A helical minibinder for a glycine cleavage system transcriptional repressor

The target was a glycine cleavage system transcriptional repressor from Gammaproteobacteria, possibly just one domain of it: MSTHLVISALGADQPGIVDELTRCIYDYGGSVADSRMTVLGGDFAVMLLVTGNWNSIAKLEDQLPQLGEKLGLTVSLRRTEERQYSRDTLPYVVEVVAMDNPGIVHNLAHFFSARNINIQDLNTSSYAAPHTGTPMFAVHMTVQIPAKQHISSLREEFMDFCDQLNLDAIIEPAKG

The starting design was a 63-residue minibinder: ESLLELFREAGMTKEEFFKFRRAILRELREYFRENGISSDEYIEIIPRLFIIFREVLEYLERQ

Folding the sequences together gives this model.
């Protein structure tokens, strides 16, 4: 019977942090089942899903905060269960490009949350146009849309929403 | 560009503008994908279009 542990770590971006964290996990008998990591600003952020037997997870719960203090990281831990996927949802990819203005991410998140659609993944990036300096913003989302949803109606609503906000958007099945 | 003048002369509705806007943006994405045009060129063209599209939308909302 596998025990599941969610780990987050945040701190100043430094080489070798992922190596140290994963070494500790493996040394105590854990396995990384899923991960997300990135540099945000001057900081490093990582989230890991670790599986292992009860004893291994208990040891990791004791050791990972200590490793975090040693490395200057804020470490948080939470036991969890195997993910319960809604069997009635399908993944869709949403991509948005726009001129950067306040609230784009909130407006997108609200559109989906108001319709009880879960956002599984969200990333953003920004850049300035080389000649004009116009700030541009890009959003990539994966959302879980109920299989019973009338997707053509949802797509129309989303496209109208994005048009009103002057966003360039697509929404397509994830394996399209 | 004279896209605003074109829309003014054509008497285009807001709904027709949104269809045209979607079509232009889709065609540009496909063109850049097919021709391997550098991201630098795409980065310059798209912002100018968004500025024009914002101006057209503001005009149509005043009508």
């Amino acid at each position: 019977m596998s025990t599941h542990l969610v780990i987050s770590a945040l701190g100043a971006d430094q080489p070798g942090i992922v190596d140290e964290l994963t070494r500790c996990i493996y040394d105590y008998g854990g396995s990384v089942a899923d991960s997300r990591m990135t540099v945000l600003g001057g900081d490093f952020a990582v989230m890991l899903l670790v599986t292992g037997n009860w004893n291994s997870i208990a040891k990791l719960e004791d050791q990972l905060p200590q490793l975090g203090e040693k490395l200057g990281l804020t470490v948080s831990l939470r036991r969890t269960e195997e993910r319960q996927y809604s069997r009635d949802t399908l993944p869709y990819v949403v991509e948005v490009v726009a001129m950067d203005n306040p609230g784009i991410v909130h407006n997108l998140a609200h559109f989906f949350s108001a319709r009880n659609i879960n956002i599984q993944d969200l990333n953003t990036s920004s850049y300035a146009a080389p000649h004009t300096g116009t700030p541009m913003f890009a959003v990539h989302m994966t959302v879980q849309i109920p299989a019973k949803q009338h997707i053509s109606s949802l797509r129309e609503e989303f496209m109208d929403f994005c048009d009103q906000l002057n966003l360039d958007a697509i929404i397509e099945p994830a394996k399209g | 560009e004279s896209l605003l003048e074109l829309f003014r002369e054509a008497g285009m509705t807001k709904e027709e503008f949104f269809k045209f806007r979607r079509a232009i943006l889709r065609e540009l994405r496909e063109y850049f994908r097919e021709n391997g045009i550098s991201s630098d060129e795409y980065i310059e063209i798209i912002p100018r279009l968004f500025i024009i599209f914002r101006e057209v939308l503001e005009y149509l909302e005043r009508q």

The site on the target combined nonpolar strand residues (V97, A98, M99, M136), a loop running through P130, H131 and T132, and an acidic helix bearing E156, D160, D163 and Q164. Just beyond that helix lay N166, L167 and D168. Every structure and binding effect described here was predicted by computation, not measured. The starting design could not be placed reliably on the target.

Trial 1 made F50M/F53Y in the binder's third helix and ranked lower than the start. It traded one aromatic ring for a flexible chain and added a hydroxyl to another. Neither design had a dependable pose, so no contact could explain the drop.

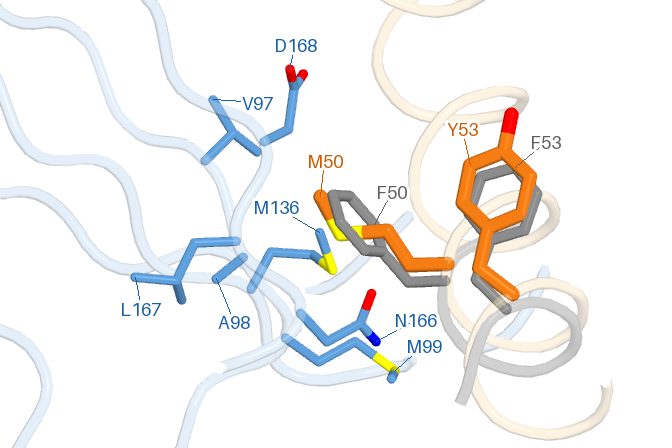
F50M/F53Y near target V97, M99 and N166, with old side chains in gray, new ones in orange and target residues in blue. Dashes in these pictures mark polar contacts in a single prediction; the description keeps to bonds found in a majority of the models.

In trial 2, I51V/E61P weakened the modelled interaction, and the placement stayed uncertain. Both mutations were in helix 3. Valine shortened a nonpolar side chain, while proline, which lacks a backbone NH, may have frayed the end of the helix.

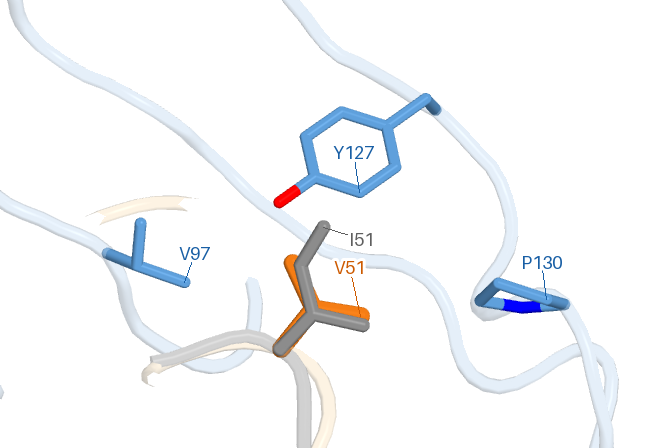
I51V with target V97, Y127 and P130, the old binder overlaid on the new pose.

R21I/E44D, in trial 3, was predicted to impair binding. It removed a positive charge from helix 2 and shortened an acidic side chain in helix 3. With no settled pose, the cause remained open.

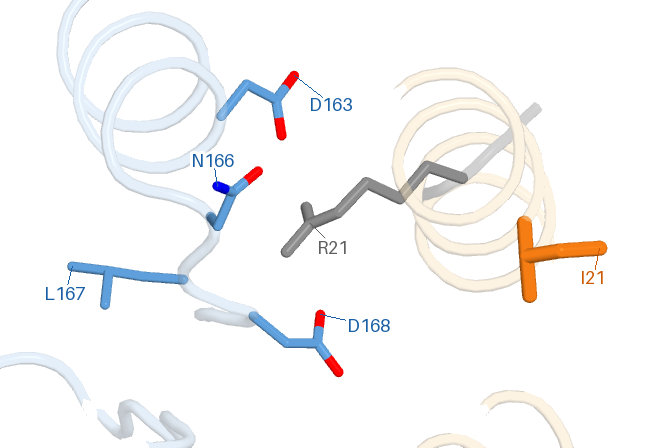
R21I with target D163, N166 and D168.

Trial 4 introduced F18K/F50K, and predicted affinity fell. Helices 2 and 3 each exchanged a phenylalanine for a charged lysine. That may have cost nonpolar packing, though there was no trustworthy complex to confirm it.

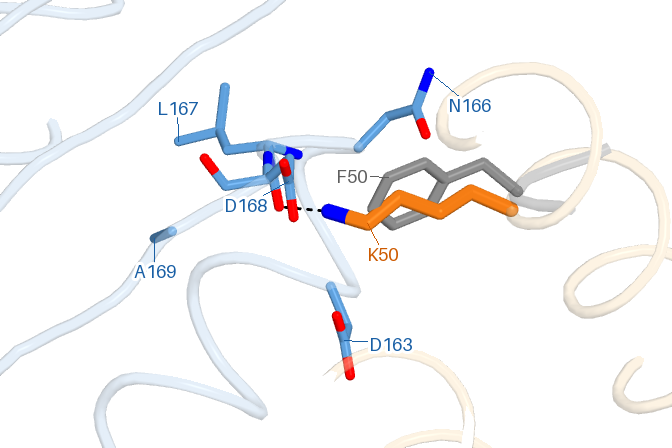
F50K with target D163, N166 and D168, the old binder overlaid on the new pose.

R21Y/I51N ranked lower in trial 5, again without a clear placement. As in trial 3, the binder lost R21, a charge that might suit an acidic site, but the accompanying loss of nonpolar I51 could equally have been responsible.

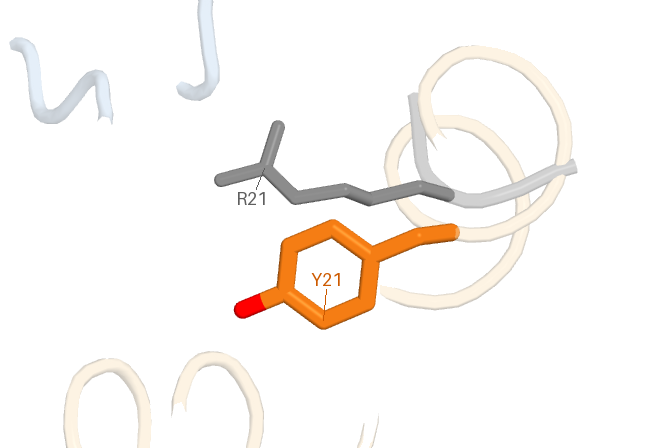
R21Y, with the old binder overlaid on the new pose and no target residue close enough to draw.

Trial 6 changed only R22L, in helix 2, and the modelled interaction got weaker. The pose was still unresolved, but this single mutation suggested that arginine's charge or hydrogen bonding served better here than a hydrocarbon side chain.

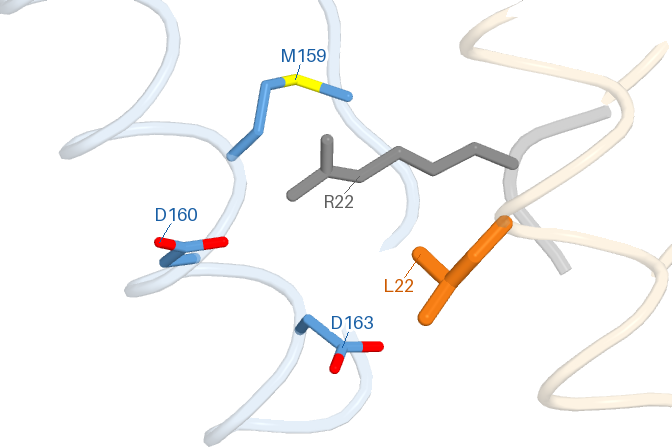
R22L with target M159, D160 and D163.

In trial 7, L25R lowered predicted affinity. Adding an arginine about a turn further along helix 2 gave no convincing pose, so extra positive charge was apparently not enough to engage the acidic site.

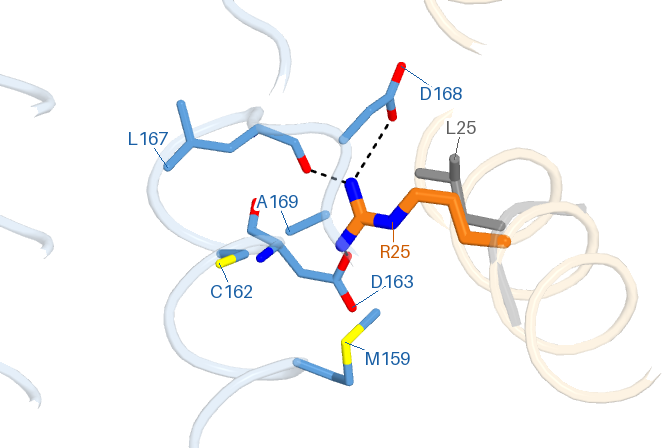
L25R with target M159, D163 and D168, the old binder overlaid on the new pose.

Trial 8, I43E/E44S, left the ranking about the same. It moved a negative charge one position earlier in helix 3, replacing an isoleucine and leaving a small serine behind. The binder still had no definite place on the target.

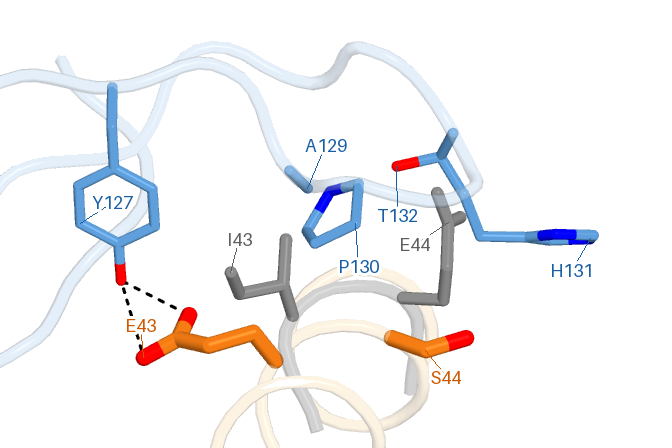
I43E/E44S with target Y127, P130 and H131.

L25M/R54V was predicted to impair binding in trial 9. Methionine kept position 25 nonpolar, while valine replaced a long charged side chain in helix 3 with a short one less suited to helices. No reliable contacts emerged to explain the result, and the start remained the best design so far.

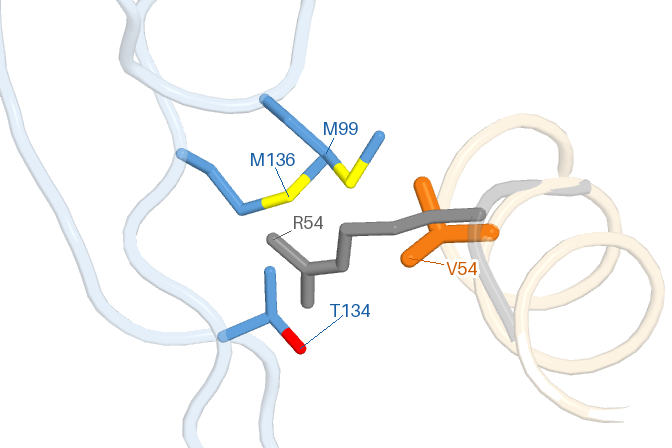
R54V with target M99, T134 and M136, the old binder overlaid on the new pose.

Trial 10 combined E44D/I46L and ranked higher, becoming the best design so far. The binder now had a credible pose. Its D44 lay against target P130 and H131 and hydrogen-bonded to H131, while its L46 rested on target V97. A short carboxylate plausibly suited the polar loop, and leucine the nonpolar strand. Neither mutation was tested alone, however, and E44D had ranked lower alongside R21I, so the gain belonged to the pair.

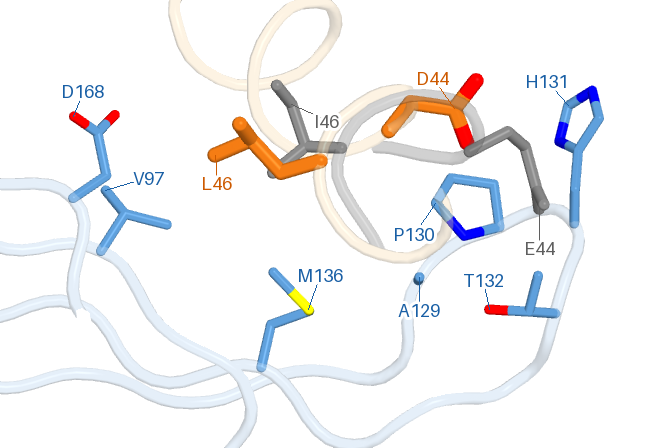
E44D/I46L with target V97, P130 and H131.

In trial 11, I43Y/F50I made the modelled interaction much weaker. Binder I43 had leaned on target Y127. Binder F50 had covered V97, A98, M99, M136 and D168, with its backbone hydrogen-bonded to N166. The variant lost its defined pose. Tyrosine may have been too bulky, or isoleucine, which branches next to the backbone, may have fitted the strand surface poorly.

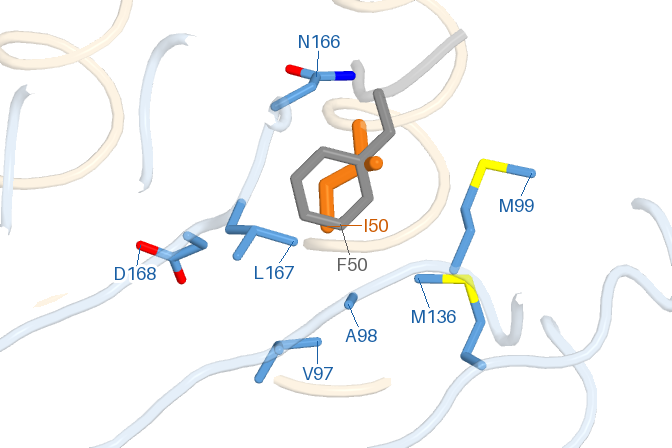
F50I with target V97, M99 and M136.

Predicted affinity was far lower with L25I/Y42R in trial 12. Both original side chains had met target D168, L25 by packing and Y42 through a hydrogen bond. Although arginine can pair with aspartate, the variant could no longer be placed with confidence. Altered shape around D168 was a possible cause, but the two mutations could not be separated.

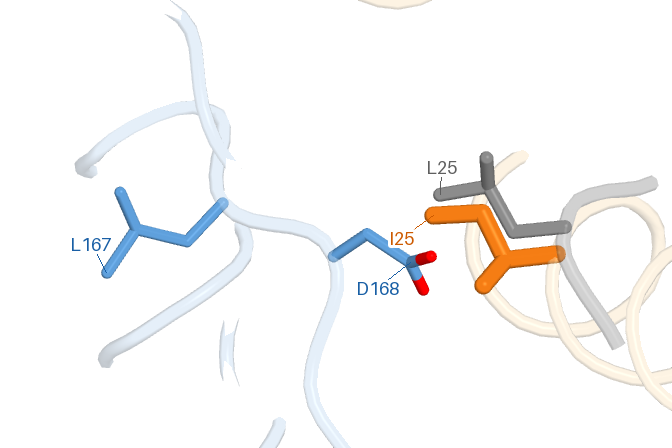
L25I with target L167 and D168, the variant overlaid on the earlier pose.

Trial 13 made F50L alone, which was predicted to improve binding and was carried forward. Leucine gave up the ring's contacts with target V97, M136 and D168, but stayed on A98 and M99, packed against N166 and kept the backbone hydrogen bond to it. Elsewhere, binder D44 gained a hydrogen bond to the T132 backbone, L46 reached D168, and P47 met M99. The smaller side chain seemed to let the rest of helix 3 seat more closely. Methionine and isoleucine had appeared here only with other mutations, so their own fit was unknown.

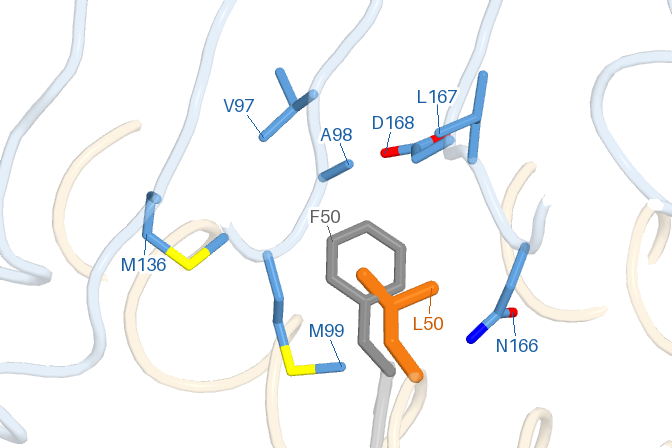
F50L with target A98, M99 and N166.

K14E/F18N ranked far lower in trial 14, and the pose became uncertain. In helix 2 of the binder, K14 had hydrogen-bonded to target Q164, and F18 had lain across D163 and Q164. Glutamate probably brought an unwelcome negative charge toward the acidic helix, and asparagine offered much less surface for packing. Either could have contributed.

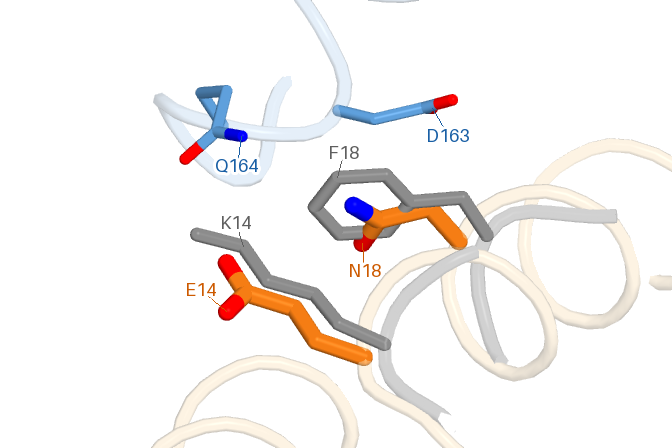
K14E/F18N with target D163 and Q164, the variant overlaid on the earlier pose.

In trial 15, R21K sharply reduced predicted affinity. Binder R21 had formed a salt bridge with target D163, packed against N166, and hydrogen-bonded to the N166 side chain and the backbones of N166 and L167. Lysine kept the charge, yet no stable placement remained. The position evidently needed arginine's flat guanidinium group, which can donate hydrogen bonds in several directions at once. The earlier drops with isoleucine and tyrosine were consistent with this.

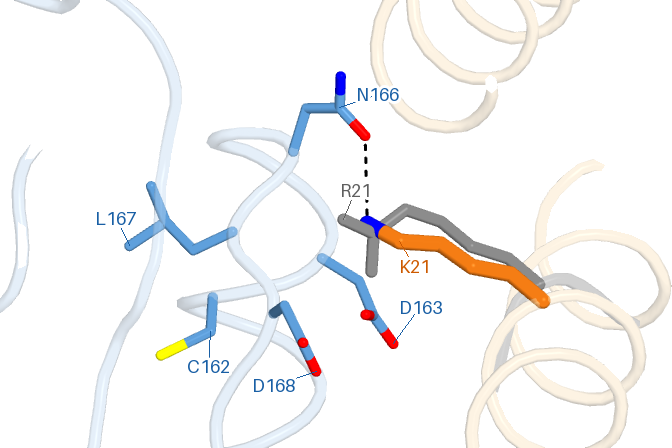
R21K with target D163, N166 and L167.

Trial 16 introduced P47A/E61N, and the modelled interaction became much stronger, making this the best design so far. Binder A47 kept proline's contacts with target T134 and M136 but left M99, which binder R54 now touched. E61 had only grazed Q164, and N61 made no consistent contact. The hydrogen bond from binder Y42 to D168 disappeared, so it was apparently dispensable. These shifts hardly explained so large a gain. Alanine may have regularized helix 3 by restoring a backbone NH, and asparagine removed a negative charge near the acidic helix, but neither effect was isolated.

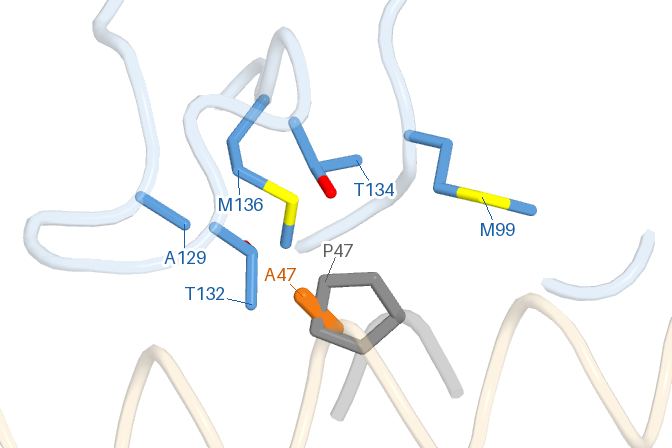
P47A with target M99, T134 and M136.

L50N/I51T, in trial 17, was predicted to impair binding severely. Binder N50 kept the backbone hydrogen bond to N166 and added bonds to that residue and to the M99 backbone, but lost leucine's packing on A98 and M99. T51 only brushed M99, where I51 had rested, and L46 lost contact with D168. The new hydrogen bonds apparently could not repay the loss of nonpolar contact and the cost of taking polar groups out of water.

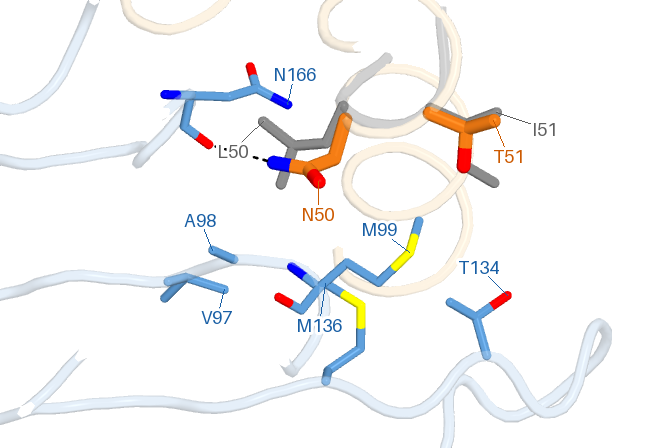
L50N/I51T with target A98, M99 and N166.

The best design overall came from trial 16. It carried E44D/I46L/P47A/F50L/E61N, ranked far higher than the start and had a confidently predicted interface: ESLLELFREAGMTKEEFFKFRRAILRELREYFRENGISSDEYIDILARLLIIFREVLEYLNRQ

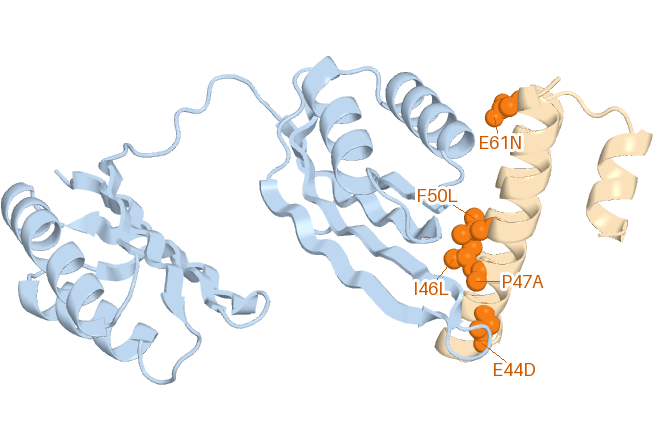
The final complex, with the target in pale blue, the binder in pale orange and the mutated side chains as orange spheres.

Against the target's acidic face, the predictions favored arginines on binder helix 2. R21 engaged D163, N166 and L167, while R22 formed salt bridges with E156, D160 and D163. R29, never mutated, paired with D168. Nonpolar side chains flanked them, with F18 on D163 and Q164 and L25 on D168.

On the target's strands, the predictions favored compact nonpolar side chains from helix 3: L46 on V97, A47 on T134 and M136, L50 on A98 and M99, and I51 on M99. At the loop, I43 packed against Y127, A129 and P130, while the short acidic D44 hydrogen-bonded to H131 and T132. Among these positions, only the preference for leucine over phenylalanine at 50 was shown by a single mutation.

The changes the predictions disfavored were lysine at binder position 21, leucine at 22, arginine at 25, the K14E/F18N pair beside the acidic helix, and polar replacements at 50 and 51 together, even when those added hydrogen bonds.